The starting design was an antibody Fv set against an acyl-CoA thioesterase from Micrococcales, with its heavy chain (HC) making most of the contacts and its light chain (LC) contributing little. Nothing was measured in the laboratory: the structures were computed, and each effect was judged from the predicted interface.

Target sequence: MTADLTHVLTMWDGDEASRALGMEATVIEVDHAVVRMTVTAAMVNGHDIAHGGYLFTLADSTFALVCNSGGHPTVAAGADITFIAAARRGDVLVAQGWARASYGRSGLTDVTVTREADGAVIAEFRGRSRTLSSAPTRADEQL

Starting design: VH: DVQLQESGPSLVKPSQTLSLTCSVTGDSVTRTAWSWIRKFPGNRLEYMGYVFNENNIYYNPSLKSRISITRDTSKNQYYLDLNSVTTEDTATYYCANAGLTYWGQGTLVTVSA VL: DIVLTQSPATLSVTPGNSVSLSCRASQSVGSNLHWYQQKSHESPRLLIKFASRLESGIPSRFSGSGSGTDFTLSINSVETEDFGMYFCQQHVGSTATFGGGTKLEIK

Folding the sequences together gives this model.
């Protein structure tokens, strides 16, 4: 049976925030996604280090792909990030996300951000998600 | 300013393959999934399928044995091939992004002996 | 597949009057129901996404409502540029499907 990825691909198509930051999804599969992003001059602080908000956004976009990969609209309920190493202008960052657990309408997704050039771990992220009502009559309600 | 433009023949004979090209400007064919839709005489619209990459392609089951959607990233184009056409395949064919927010102008393909 | 049934098939209206167009889904689509306009010799244009969200650049006289199986597109004070075909569309599953359309024409 072929996986139905239409929902997550449509969500990604319309993701202007990720597009504006130059994110490129190289893998979109059920429970798994990989997104690449180059650290630009607009993303760095005065020490040429990527602001953590851009690292969070990369991980969050990857998390959104993973938690929506099951075909049901799913939103973030919370997340944690640990910044492990600096990312600098010109670095290509690779975010790899995996679903870890699904329980009721909740899910956990881990995302690891690495630097492509040397494999260094830049950040670790865990997202908690909430699938919007399983009754389609309540889609888009905020949790 | 995403733009899509269909090109290909306007007349195809029954039993032949209908082949169309969609040229994309203002966006990358690798960024998202890209779709084909057709409109029959009488205003019925049919979603035909999409391509994202080699591992992520969808075809409408009604067309699955006859349809192929491919892309060429170097030309920033994607393609429709519909095999073994009949007069019932006469329609205006549109390319569009996955969210169906940007559409090409459409190209009328007539299948006739 | 999810069948979308639009009614009426044709709606004749004098400019300045208001109209409502109906779309009914054969099973619930939640809010994943979108409205398109298509004028003669043009491509479809997205008007309303997710049942009620007006697309950027679309006049505020257009509005959408409904959820589940019953949806309505409303046009307040129809203008002459509004005449044409209107389609609803859903994309809950793998295959997007479209309604049969409502033709809005001048009375």

Numbering is sequential along each chain. Binder residues carry an HC or LC prefix, and unprefixed residues belong to the target.

The Fv sat over a helical stretch near the target's N-terminus. Asp13 formed a salt bridge with HC Arg31 and hydrogen bonds with HC Thr32, HC Asn97 and the backbone of HC Gly99, while HC Ala98 rested against it. HC Ala33, HC Tyr50 and HC Phe52 gathered around Leu9, the aromatic pair also reaching Thr6 and Ile28, respectively. At the edges, HC Gly26 and HC Asp27 engaged Arg19, and the backbone of LC Ser94 hydrogen-bonded to Asp4.

## Step 1: LC position 94

The predicted outcome of LC Ser94Phe, in CDR-L3, was a large loss of binding. The backbone hydrogen bond to Asp4 gave way to one with Thr6, the phenylalanine lay against Asp4, and the pose shifted. A bulky nonpolar ring was probably a poor neighbour for this acidic loop residue. The substitution was dropped.

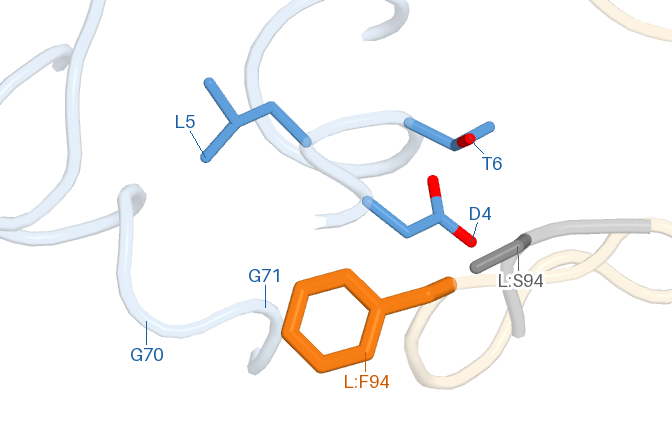
LC Ser94Phe near Asp4, Leu5 and Thr6, with the old side chain in gray, the new one in orange and target residues in blue. Dashes in these pictures mark polar contacts in a single prediction; only those that persist from model to model count as bonds in the text.

## Step 2: HC positions 50 and 97

Following HC Tyr50Leu and HC Asn97Lys, the binder was predicted to bind far more weakly. The tyrosine in CDR-H2 had covered Thr6 and Leu9, and the asparagine in CDR-H3 had hydrogen-bonded to Asp13. The variant could not be placed reliably, so its contacts were unknown. Either substitution could have been responsible, and neither was kept.

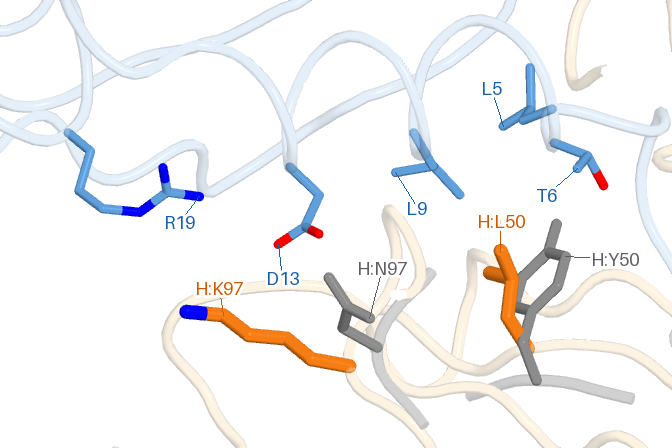
HC Tyr50Leu and HC Asn97Lys, shown with Thr6, Leu9 and Asp13.

## Step 3: HC position 97

The HC Asn97Arg variant was expected to bind much less strongly than the parent sequence. Again, no dependable pose emerged. Arginine could in principle pair with Asp13, but its long side chain may not have fitted where the compact amide had made its hydrogen bond. HC Asn97 stayed.

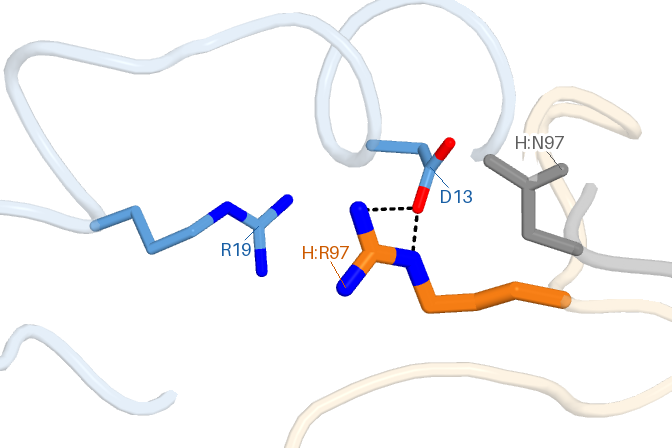
HC Asn97Arg, shown with Asp13 and Arg19.

## Step 4: HC position 56 and LC position 32

The computed binding call for HC Asn56Val with LC Asn32Glu was a gain. In CDR-H2, the asparagine had only grazed Leu5, Leu9 and Ile28, whereas valine settled against Leu5, a natural partner for a nonpolar side chain. In CDR-L1, the glutamate brushed Pro73, where the asparagine had made no consistent contact. The pose moved, and HC Tyr50 gained a hydrogen bond to Thr6. The benefit could not be assigned to either substitution alone, and both entered the parent sequence.

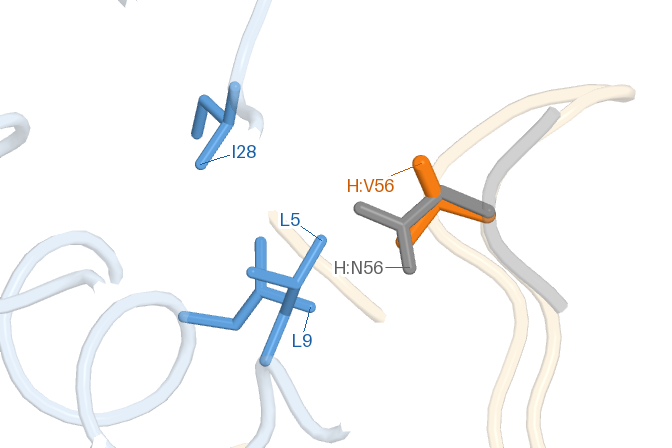
HC Asn56Val beside Leu5, Leu9 and Ile28.

## Step 5: HC position 99

Judged against the parent sequence, the HC Gly99Ala variant's predicted hold on the target was looser. This CDR-H3 position kept its backbone hydrogen bond to Asp13 and added contact with the same residue, so the contacts did not explain the loss. Possibly a methyl group covered part of the carboxylate without offering it a polar partner. Alanine was not adopted.

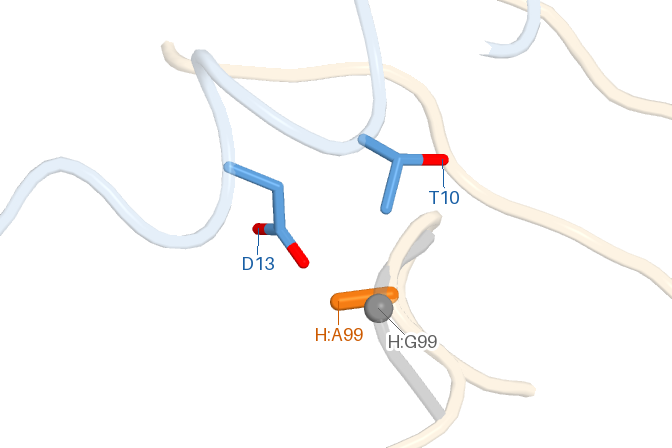
HC Gly99Ala beside Thr10 and Asp13.

## Step 6: HC position 99

The modelled outcome of HC Gly99Asn was a gain in binding. Asparagine preserved the backbone hydrogen bond to Asp13, added side-chain hydrogen bonds to Asp13 and the backbone of Thr10, and nestled against both residues. Set beside the alanine result, this suggested that a side chain here was useful when it could satisfy the surrounding polar groups. The substitution was carried forward.

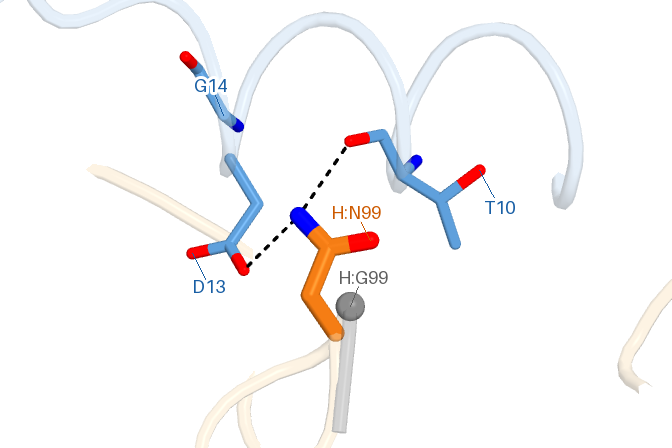
HC Gly99Asn beside Thr10, Asp13 and Gly14.

## Step 7: LC position 32

After LC Glu32Ile, the binder was expected to bind far more weakly. Isoleucine made fuller contact with Pro73 than glutamate had, and the backbone of HC Ala98 gained a hydrogen bond to Asp13. However, HC Tyr50 lost its hydrogen bond to Thr6, HC Asn99 lost its bond to the Thr10 backbone, and LC His91 came away from Thr6. Closer contact at the periphery seemed to have disturbed the grip on the helix. The glutamate remained.

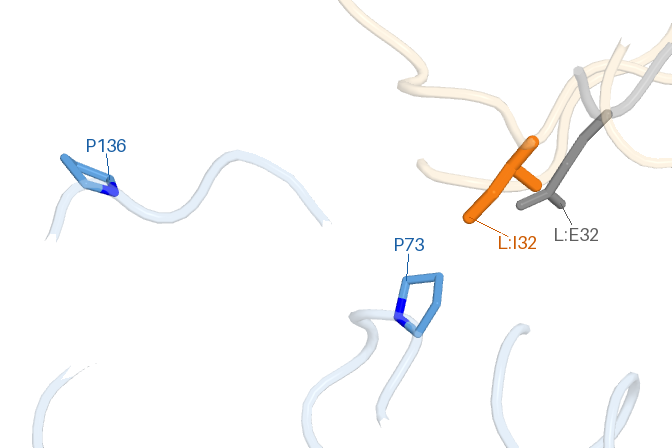
LC Glu32Ile, shown with Pro73 and Pro136.

## Step 8: HC position 32 and LC position 94

The variant carrying HC Thr32His and LC Ser94Lys was predicted to bind much less strongly than the parent sequence. The threonine in CDR-H1 had hydrogen-bonded to Asp13, and the serine to Asp4. Both replacements were larger and may have crowded these aspartates, but the pose was too uncertain to show this or to separate their effects. Both were discarded.

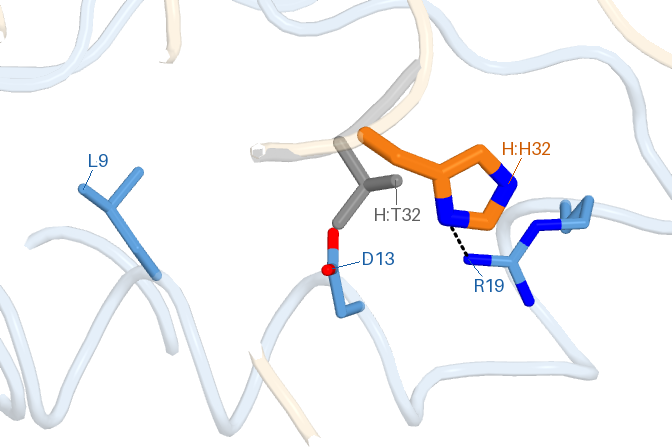
HC Thr32His, shown with Leu9, Asp13 and Arg19.

## Step 9: HC position 97 and LC position 32

For HC Asn97Phe with LC Glu32Met, the computed call was a large loss of binding. No trustworthy pose was found. Phenylalanine could not supply the asparagine's side-chain hydrogen bond to Asp13, and methionine removed the charge near Pro73. Both positions had already proved sensitive individually, so either could have contributed. The parent sequence stood.

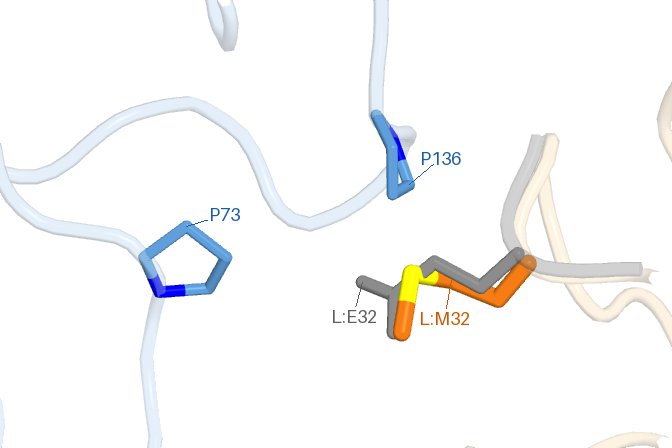
LC Glu32Met, with the variant laid onto the earlier design's pose, near Pro73 and Pro136.

## Step 10: HC position 31

Relative to the parent sequence, HC Arg31Trp loosened the predicted hold on the target. Tryptophan kept the backbone hydrogen bond to Trp12 and lay against Trp12, Ser18 and Arg19. It removed the like-charge pairing with Arg19, but also gave up the salt bridge to Asp13 and the hydrogen bond to that residue's backbone. Those polar interactions were apparently worth more than the added packing, and the arginine was retained.

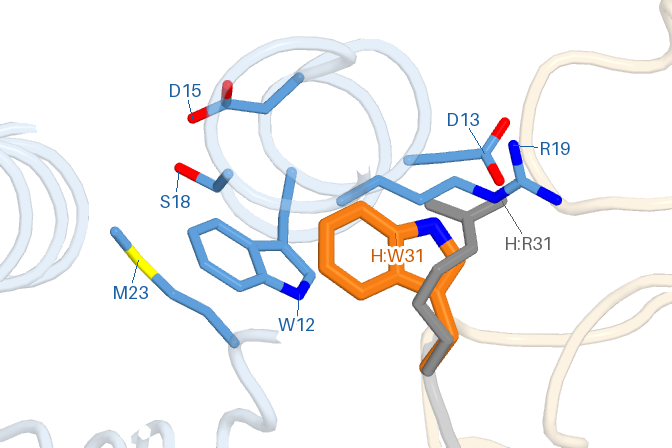
HC Arg31Trp among Trp12, Asp13, Ser18 and Arg19.

## Step 11: HC position 32 and LC position 94

The expected outcome of HC Thr32Ser with LC Ser94Leu was a large loss of binding. HC Ser32 still hydrogen-bonded to Asp13 but lacked the threonine's close packing, while LC Leu94 touched Asp4 without a hydrogen bond. The pose shifted. HC Arg31 exchanged its bonds to Asp13, including the salt bridge, for contacts with Trp12 and the Asp15 backbone, and HC Gly26 lost its bond to Arg19. A nonpolar residue beside Asp4 recalled step 1, though neither substitution was isolated here. Neither was carried forward.

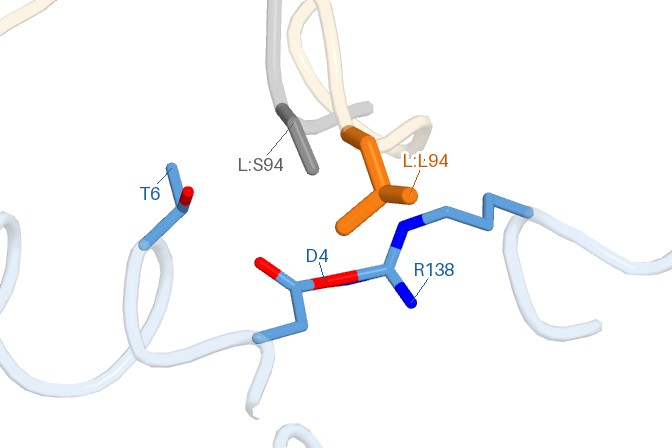
LC Ser94Leu, shown with Asp4, Thr6 and Arg138.

## Step 12: HC position 98

With HC Ala98Ile, the binder was predicted to bind more strongly. Alanine had reached only Asp13, whereas isoleucine spanned Leu9, Thr10 and Asp13, probably filling spare room along the helix. The gain came despite the loss of hydrogen bonds from HC Gly26 to Arg19 and from HC Arg31 to the Asp13 backbone. The salt bridge survived, and isoleucine joined the parent sequence.

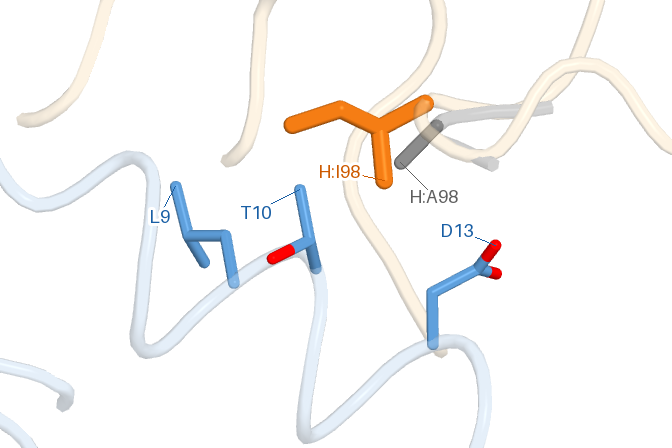
HC Ala98Ile beside Leu9, Thr10 and Asp13.

## Step 13: HC position 52

The HC Phe52Leu variant was modelled as binding less strongly than the parent sequence. Phenylalanine had bridged Leu9 on the helix and Ala25 and Ile28 on the neighbouring strand. Leucine no longer reached Ala25, the pose shifted, and HC Ala33 lost contact with Leu9. This nonpolar patch seemed to need the ring's breadth, and the phenylalanine stayed.

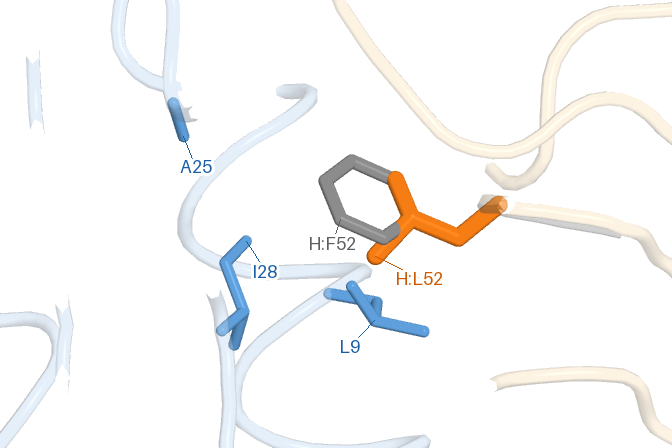
HC Phe52Leu beside Leu9, Ala25 and Ile28.

## Step 14: HC position 30

The predicted binding call for HC Thr30Val, in CDR-H1, was no real change. The similarly shaped valine still touched Glu24 but lost the threonine's hydrogen bond to it, while HC Arg31 regained its bond to the Asp13 backbone. Either these changes balanced or the bond to Glu24 mattered little. Threonine was kept.

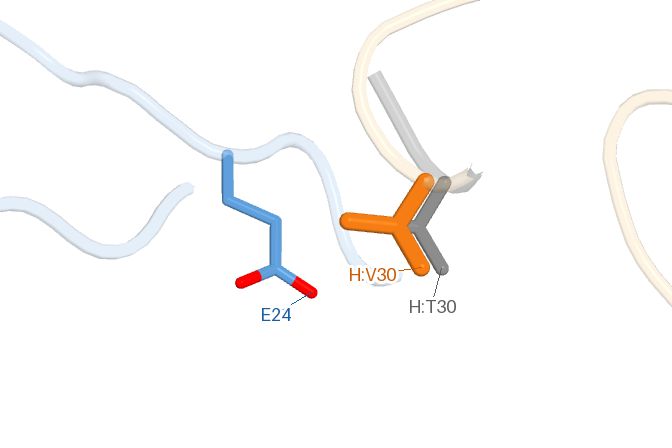
HC Thr30Val beside Glu24.

## Step 15: HC position 99

Against the parent sequence, the HC Asn99Thr variant's computed hold was neither appreciably firmer nor looser. Threonine maintained the backbone and side-chain hydrogen bonds to Asp13 and the packing against Thr10 and Asp13, losing only the bond to the Thr10 backbone. That pointed to Asp13 as the more important polar partner. The asparagine remained.

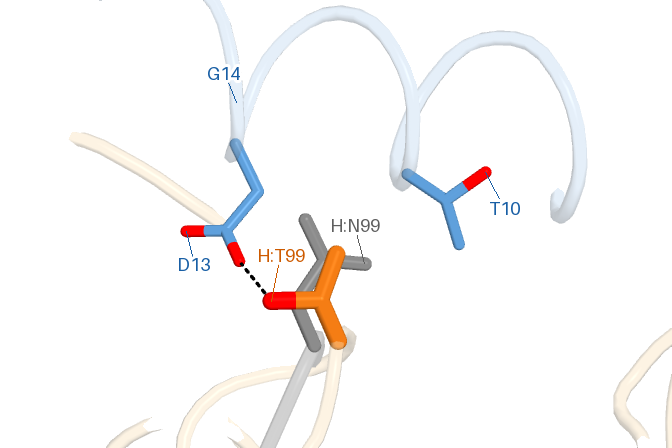
HC Asn99Thr beside Thr10, Asp13 and Gly14.

## The resulting design

The best design combined HC Asn56Val, HC Ala98Ile, HC Gly99Asn and LC Asn32Glu. Its interface was modelled with confidence, and it was predicted to bind far better than the starting design.

Final design: VH: DVQLQESGPSLVKPSQTLSLTCSVTGDSVTRTAWSWIRKFPGNRLEYMGYVFNENVIYYNPSLKSRISITRDTSKNQYYLDLNSVTTEDTATYYCANINLTYWGQGTLVTVSA VL: DIVLTQSPATLSVTPGNSVSLSCRASQSVGSELHWYQQKSHESPRLLIKFASRLESGIPSRFSGSGSGTDFTLSINSVETEDFGMYFCQQHVGSTATFGGGTKLEIK

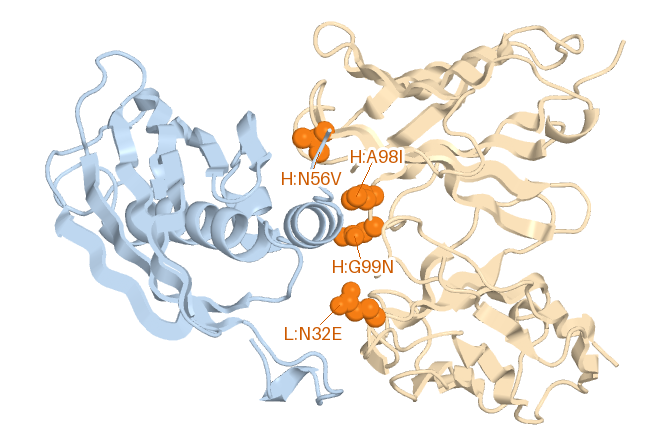
The whole final complex, with the target in pale blue, the binder in pale orange and side chains differing from the start as orange spheres.

## What the predictions favored

Asp13 was the polar centre of the site. The predictions favored surrounding it with a salt bridge from HC Arg31 and compact hydrogen-bond donors: HC Thr32, HC Asn97, and asparagine or threonine at HC 99. Charge alone was not enough, since arginine at HC 97 fared very poorly.

The surface formed by Leu5, Leu9, Ala25 and Ile28 suited nonpolar partners, with isoleucine preferred to alanine at HC 98 and phenylalanine to leucine at HC 52. HC Val56 covered Leu5, and HC Tyr50 lay over Leu9 while hydrogen-bonding to Thr6, although neither was tested alone. At the edges, the predictions favored keeping LC Ser94 beside Asp4 and LC Glu32 near Pro73, while HC 30 accepted threonine or valine.

The changes to avoid were bulky replacements for the small polar residues facing Asp13 and Asp4, loss of the HC Arg31 salt bridge, and peripheral nonpolar contact gained at the expense of hydrogen bonds to the helix.